Tuning an antibody against a lysine-rich patch on a Listeria protein

The surface this antibody covers is a small, lysine-rich patch on a helix-turn-helix domain-containing protein from Listeria. It runs from the end of one helix, through a short loop and into the next helix. The binder is an Fv, the paired variable domains of a heavy and a light chain. All structures and changes in binding described here are computed, and none has been measured.

Target sequence: MPAVLVKEKISTVIEKKGLKKKYVANKLGITPETFGRKLNKPNTFSAMQIASLVEVLGVPIEALDFEVKNF

Starting Fv: VH: EVQLVESGGGLVQPGGSLRLSCAASGYTFSTYDINWVRQAPGKGLEWVGWIDPGDSDTTYAADFKRRFTFSLDTSKSTAYLQMNSLRAEDTAVYYCAKEPNPYTSPFASLDVWGQGTLVTVSS VL: DIQLTQSPSSLSASVGDRVTITCSASQDVIKGLNWYQQKPGKAPKVLIYFATSLQSGVPSRFSGSGSGTDFTLTISSLQPEDFATYYCQQGRFQPYTFGQGTKVEIK

In silico complex, binder last:
């Protein structure tokens, strides 16, 4: 393994972990629709939601990309 | 009562196309993923993929990704499987099956199945 | 992709026998292993989900055990209606996969 962690999109990590988006959304206490919107604008996740996300995905926060794409 | 009913099977020539339907009733259609599973005559079960009726998200097994497409008509609580470029080896009974409540487990199971619809691909 | 291997591929048994079918996964599926029964000309029917949970309406003579890579379906006292083909299926990682099936026949 490389010594440096590369940030990955949240949706990619969900897929790699074999999870479904609606399961993750439930663990964050939000609807699948709301989770979908936040995946497109990851800077809108609250601190509590980020804490839940890193817990359910089992990865450090540094492995996740929270930047918004404006292309 | 929760029910799934497949239809649209039939005889088709190699290279042809066919659309299967999976009509759902007795539950909230948007909540539970619909899986497609097929079984060639005398053979075992093979997973084709699933569609989430809530947001139209899909996953396909690699062998079908290029030729098979899932879609929905939510007003009819119906999922569709569009099959293109059909081959003799696609001859099978095609089932749709529902997953249970997605909120209680990270694991999937197929708790309600339709009766299946036969697709025969033959010259 | 996770390969599931069932054992045996077929068996002959008498009414009242204890029947055991195993399923071995090529990777750890934790509790994501389900068991289905299929009779000729019929759709599969779930018996056991998530390794050990009995589906509502399924007789208590059916039970599942195991976790990780090795799983067992047990029929404590085989009944005439239990002659069928049984499949395991893993639901942890996509693509979801099935075992090759175990045909249980009348002796």
């Amino acid at each position: 393994m490389p010594a440096v962690l590369v940030k990955e999109k949240i949706s990619t990590v969900i897929e790699k972990k074999g999870l479904k988006k609606k399961y993750v959304a439930n663990k964050l206490g939000i609807t699948p629709e709301t989770f979908g919107r936040k995946l497109n604008k990851p800077n809108t996740f609250s601190a509590m939601q980020i804490a839940s996300l890193v817990e359910v995905l089992g990865v450090p926060i540094e492995a996740l990309d929270f930047e918004v794409k404006n292309f | 009562e929760v029910q799934l009913v497949e239809s649209g099977g039939g005889l088709v020539q190699p290279g042809g196309s066919l659309r299967l339907s999976c009509a759902a009733s007795g539950y909230t259609f948007s909540t539970y993923d619909i899986n497609w599973v097929r079984q060639a005559p005398g053979k075992g079960l093979e997973w084709v993929g699933w569609i989430d009726p809530g947001d139209s998200d899909t996953t396909y097994a690699a062998d079908f990704k290029r030729r098979f497409t899932f879609s929905l008509d939510t007003s009819k609580s119906t999922a569709y499987l569009q099959m293109n470029s059909l081959r003799a080896e696609d001859t099978a009974v095609y089932y749709c099956a529902k997953e249970p409540n997605p909120y209680t487990s990270p694991f999937a199971s197929l708790d309600v199945w339709g009766q299946g619809t036969l697709v025969t691909v033959s010259s | 992709d996770i390969q599931l291997t069932q054992s045996p591929s077929s068996l002959s048994a008498s009414v009242g026998d204890r029947v055991t079918i195993t399923c071995s996964a090529s990777q750890d599926v934790i509790k994501g292993l389900n068991w289905y029964q299929q009779k000729p000309g019929k759709a599969p029917k779930v018996l056991i989900y998530f390794a050990t949970s009995l589906q509502s309406g399924v007789p208590s003579r059916f039970s599942g055990s195991g976790s990780g890579t090795d799983f067992t379906l047990t029929i404590s006292s085989l009944q005439p209606e239990d002659f069928a083909t049984y499949y395991c299926q893993q639901g942890r990682f996509q693509p979801y996969t099935f075992g090759q099936g175990t045909k249980v026949e009348i002796k």

Numbering is sequential along each chain and follows no antibody scheme. Binder residues are labelled heavy or light.

In the starting design, target K20, in the loop, forms salt bridges with heavy D33 and E99 and lies against heavy W50. Target K22, in the following helix, pairs with heavy D33 and D52 and hydrogen-bonds to the backbone of heavy T31. Heavy P102, Y103 and P106 rest against target K22, N26 and Y23 respectively, while light F93 covers target K17 and G18. Each mutant is built on and compared with the baseline, the best design so far.

1. Light Y96I, in CDR-L3, is predicted to weaken binding. The tyrosine only grazes target K20, yet with isoleucine the model cannot place the antibody with confidence. Isoleucine is shorter, branched and has no hydroxyl, so it may fail to support the surroundings of that lysine as tyrosine does.

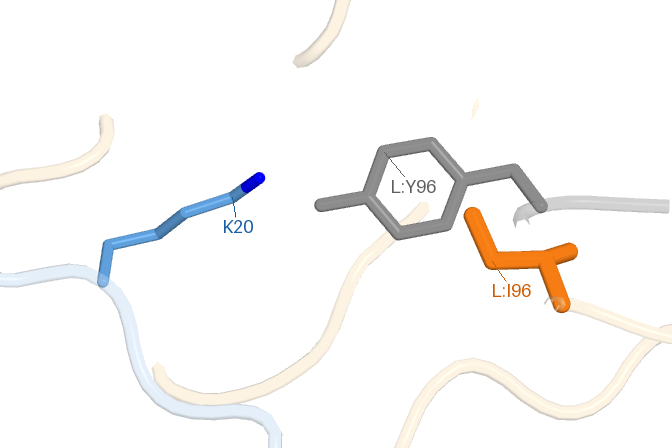
Light Y96I beside target K20, with the old side chain in gray, the new one in orange and the target in blue. The close-ups each come from a single predicted structure, whose polar contacts are dashed; the discussion ignores those that don't recur across predictions.

2. With light Y96K, predicted affinity falls. The slight contact between tyrosine and target K20 again gives way to an uncertain binding mode. A positive charge beside a target lysine could be unwelcome, but uncharged isoleucine also falls behind, so losing the tyrosine is the simpler explanation.

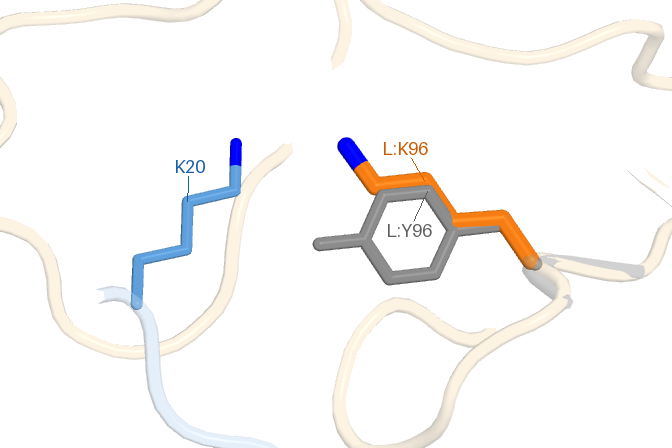
Light Y96K near target K20, with the mutant laid onto the earlier design's pose.

3. Heavy P100L, in CDR-H3, is predicted to strengthen binding. Neither proline nor leucine makes lasting contact with the target, and the changes appear elsewhere. Heavy P106 gains a backbone-to-backbone hydrogen bond with target K20, heavy F107 settles against target G18, and light R92 hydrogen-bonds to the backbone of target K17. Heavy W50 loses touch with target K20, and heavy Y103 loses its backbone hydrogen bond to target N26. Proline restricts the backbone, so replacing it plausibly lets CDR-H3 fit the target's loop more closely. This mutant becomes the baseline.

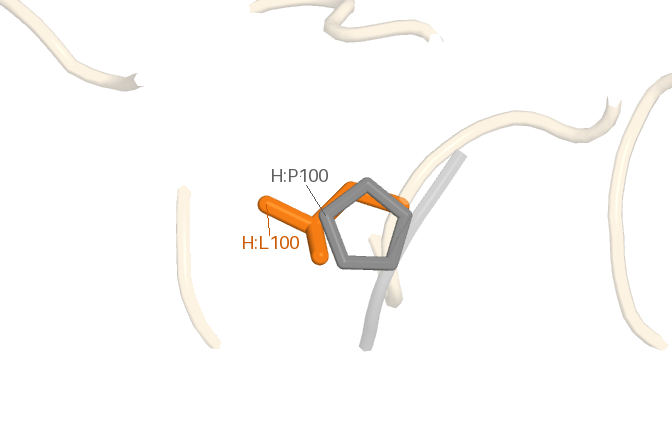
Heavy P100L, with no target residue close enough to be drawn.

4. Heavy E99K, at the base of CDR-H3, comes out behind in the prediction. The glutamate forms a salt bridge with target K20, and once its charge is reversed, no reliable arrangement of the complex emerges. The likely cause is that an attraction has become a repulsion between two lysines.

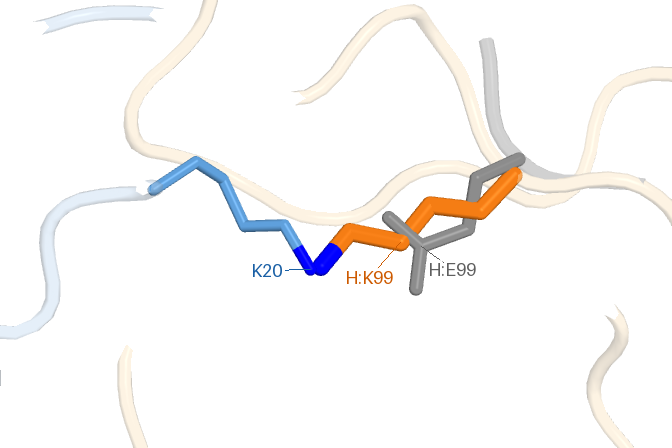
Heavy E99K and target K20, with the mutant laid onto the earlier design's pose.

5. The pair heavy P102W and light Y96L is predicted to bind far worse. In the baseline, the CDR-H3 proline lies against target K22 and the tyrosine brushes target K20, whereas the mutant has no dependable docking position. Tryptophan may be too bulky for the proline's place, but this mutant also removes light Y96, and the two effects cannot be separated.

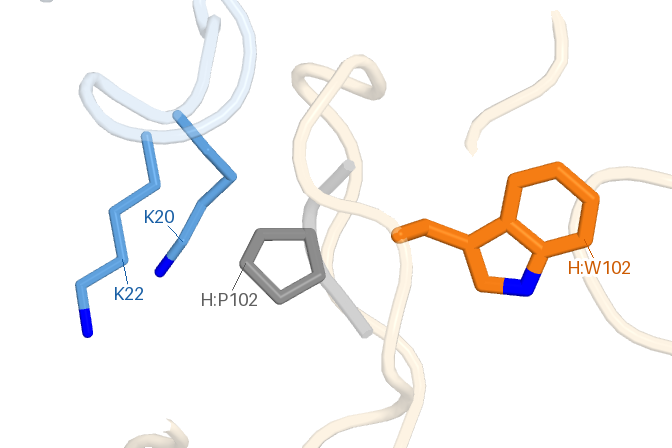
Heavy P102W near target K20 and K22, with the mutant laid onto the earlier design's pose.

6. Heavy Y103F, in CDR-H3, leaves predicted affinity about the same. Phenylalanine rests against target N26 just as tyrosine does, which suggests that the ring supplies the contact and the hydroxyl adds little. The baseline keeps its tyrosine.

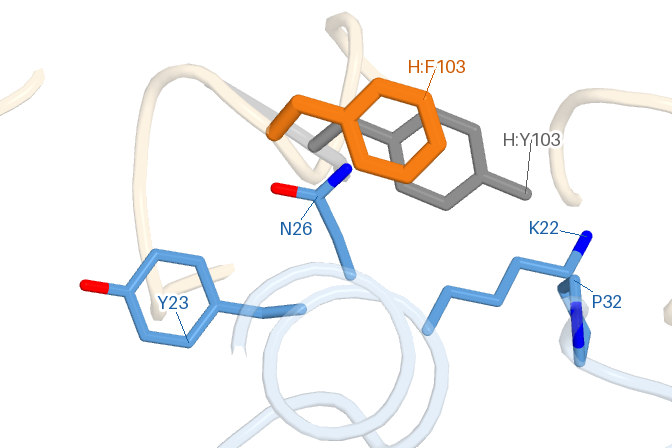
Heavy Y103F among target K22, Y23, N26 and P32.

7. Heavy P102L on its own is less likely to bind, by the model. Proline sits against target K22, and with leucine the antibody's placement becomes doubtful. Leucine is also nonpolar, so hydrophobicity alone seems insufficient here. Proline's compact ring and constrained backbone may shape this part of CDR-H3 to fit the helix.

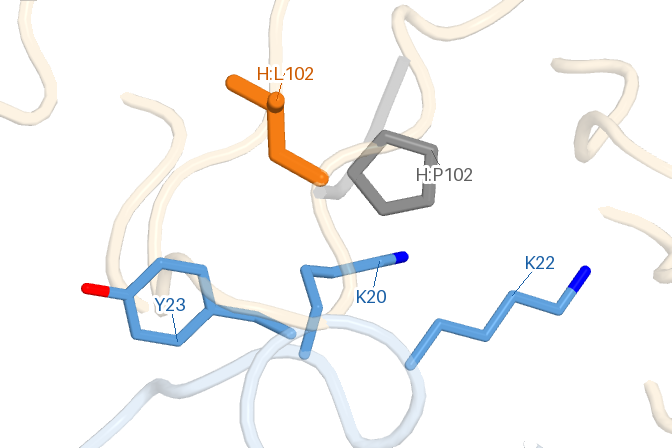
Heavy P102L near target K20, K22 and Y23, with the mutant laid onto the earlier design's pose.

8. Combining heavy P102L with heavy S105R, also in CDR-H3, is predicted to weaken binding. This time the complex is resolved, and leucine lies against target K22 as proline does. The arginine makes no steady contact, where serine lightly touches target Y23. Heavy W50 returns to target K20, but the backbone hydrogen bonds from heavy T31 to target K22 and from heavy P106 to target K20 disappear, as does the contact of heavy F107 with target G18. Leucine can therefore reach the lysine, though the surrounding fit seems to suffer. Since it also falls behind alone, the loss cannot be pinned on arginine.

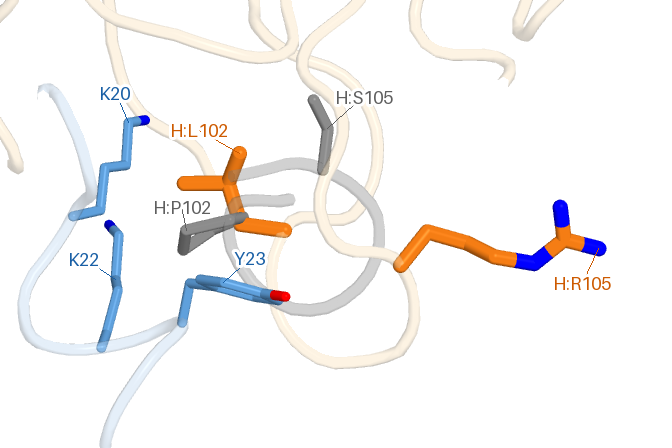
Heavy P102L and S105R beside target K20, K22 and Y23.

9. For light Y96F, predicted affinity falls sharply. Only a hydroxyl is removed from a residue that scarcely reaches target K20, yet the model no longer settles on a binding mode. So faint a contact does not explain so large a loss. Every replacement tried here lacks the hydroxyl, which may help organize the antibody's own binding site.

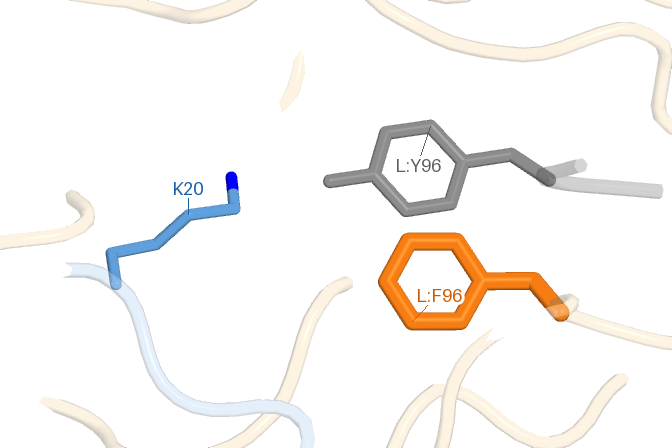
Light Y96F beside target K20.

10. Heavy D33E, in CDR-H1, together with heavy W50Y, in CDR-H2, comes out ahead in the prediction. Glutamate keeps the aspartate's salt bridge to target K20, and neither aromatic residue at heavy position 50 holds a steady target contact. Heavy P102 gains a backbone-to-backbone hydrogen bond with target Y23, heavy Y103 recovers its backbone bond to target N26, and heavy F107 reaches target L19. The bond from heavy T31 to target K22 is lost. A longer acid and a smaller ring may let the target sit more snugly against CDR-H3, though neither substitution can be credited alone. Both enter the baseline.

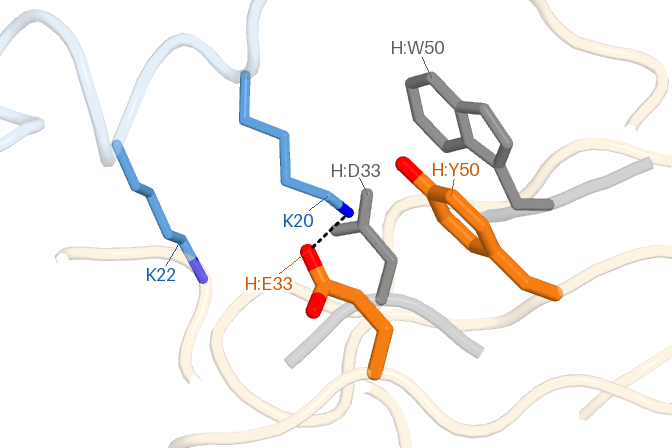
Heavy D33E and W50Y with target K20 and K22.

11. Light F93Q, in CDR-L3, is predicted to weaken binding greatly. The phenylalanine spreads over target K16, K17 and G18, where the first helix ends, and with glutamine the complex has no trustworthy geometry. Lysines have long nonpolar stems and glycine leaves the backbone exposed, so this spot probably suits a flat ring better than a flexible, polar side chain.

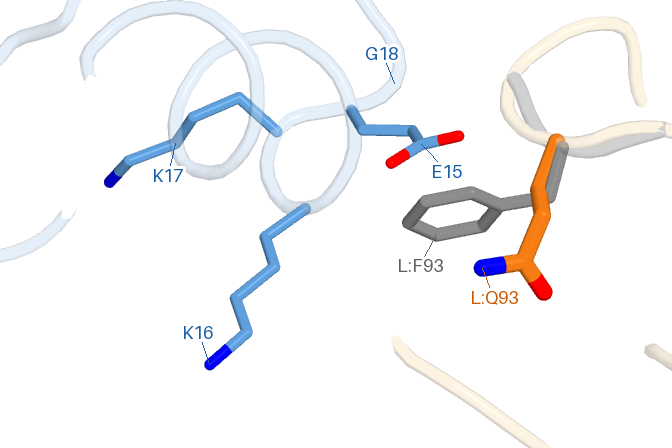
Light F93Q near target E15, K16, K17 and G18, with the mutant laid onto the earlier design's pose.

12. Heavy P106S, in CDR-H3, is much less likely to bind, by the model. Proline lies against target Y23 while its backbone hydrogen-bonds to that of target K20. With serine, the model is unsure where the antibody sits. Serine could make the same backbone bond in principle, so the loss probably reflects proline's rigidity and its nonpolar face against the tyrosine ring.

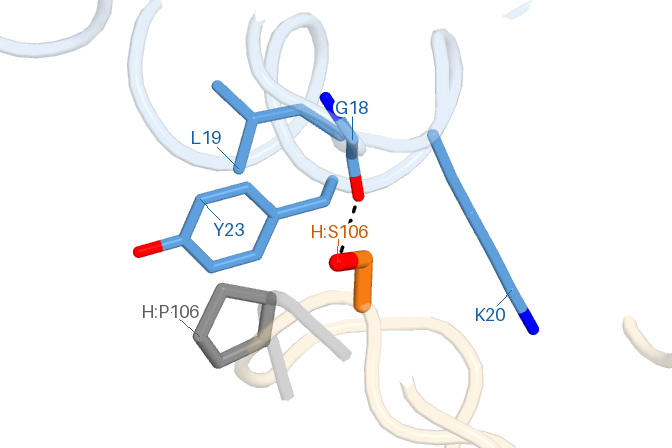
Heavy P106S beside target G18, L19, K20 and Y23.

13. Heavy Y103F, made on the current baseline, again brings no clear change in predicted binding. The tyrosine now touches target K22, N26 and P32, and its backbone hydrogen-bonds to target N26. Phenylalanine preserves all of this, so the hydroxyl looks dispensable in this setting too. Tyrosine stays.

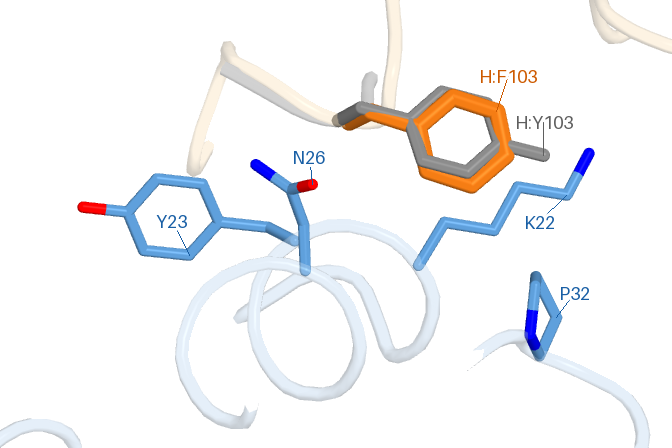
Heavy Y103F with target K22, Y23, N26 and P32.

14. Predicted affinity falls with heavy E33G. Glycine has no side chain to form the salt bridge with target K20 and makes no stable contact in its place. Heavy P106 also loses its backbone bond to that lysine, heavy F107 leaves target L19, and light R92 leaves target G18. The acid appears to hold the target's loop where neighbouring residues can reach it.

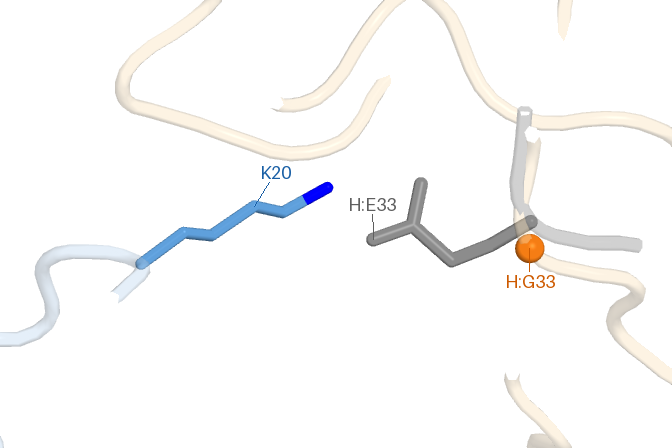
Heavy E33G and target K20.

15. Light K31D, in CDR-L1, is predicted to bind better. Neither side chain contacts the target consistently, and the only other change is that light R92 stops touching target G18, so contacts do not account for the gain. Swapping a positive charge for a negative one may improve long-range attraction to the lysine-rich patch. The substitution joins the baseline.

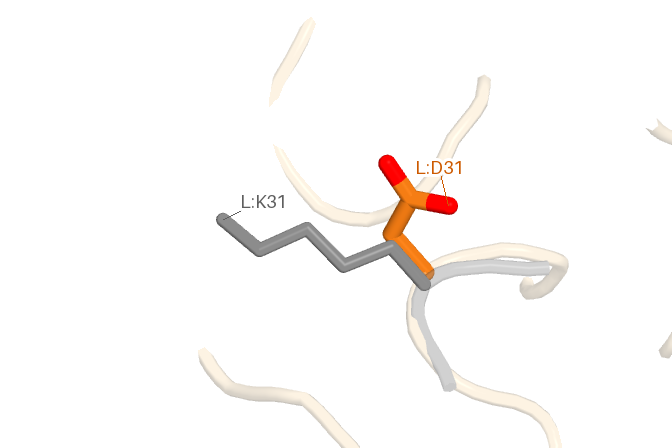
Light K31D, with no target residue near enough to be drawn.

The best design carries heavy D33E, W50Y and P100L with light K31D. It is predicted to bind far better than the starting antibody, and its interface is modelled with confidence.

Final Fv: VH: EVQLVESGGGLVQPGGSLRLSCAASGYTFSTYEINWVRQAPGKGLEWVGYIDPGDSDTTYAADFKRRFTFSLDTSKSTAYLQMNSLRAEDTAVYYCAKELNPYTSPFASLDVWGQGTLVTVSS VL: DIQLTQSPSSLSASVGDRVTITCSASQDVIDGLNWYQQKPGKAPKVLIYFATSLQSGVPSRFSGSGSGTDFTLTISSLQPEDFATYYCQQGRFQPYTFGQGTKVEIK

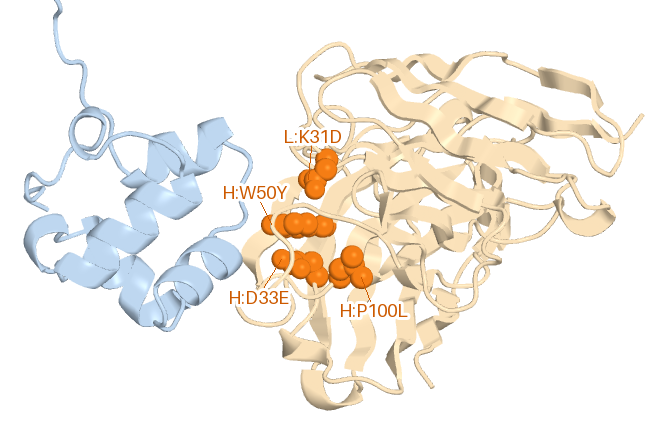
The whole final complex, with the target in pale blue, the binder in pale orange and the side chains that differ from the start as orange spheres.

What the predictions favor against this target is, first, acids facing its lysines. Heavy E33 and E99 pair with target K20, and removing the first acid or reversing the second lowers predicted affinity. Heavy D52 pairs with target K22, although no mutant tests it.

Around those charges, the predictions favor rings: phenylalanine at light 93 over target K16 to G18, prolines at heavy 102 and 106 against target K22 and Y23, and either tyrosine or phenylalanine at heavy 103. Heavy F107 and light R92, both untested, add contacts along target K17 to L19. Away from direct contact, leucine is preferred to proline at heavy 100 and aspartate to lysine at light 31, while heavy Y50 is supported only alongside heavy E33.

The changes to avoid, by the model, are adding positive charge near target K20, trading light F93 or heavy P106 for a polar residue, putting a larger side chain at heavy 102, and replacing light Y96, which seems to need its tyrosine despite hardly meeting the target.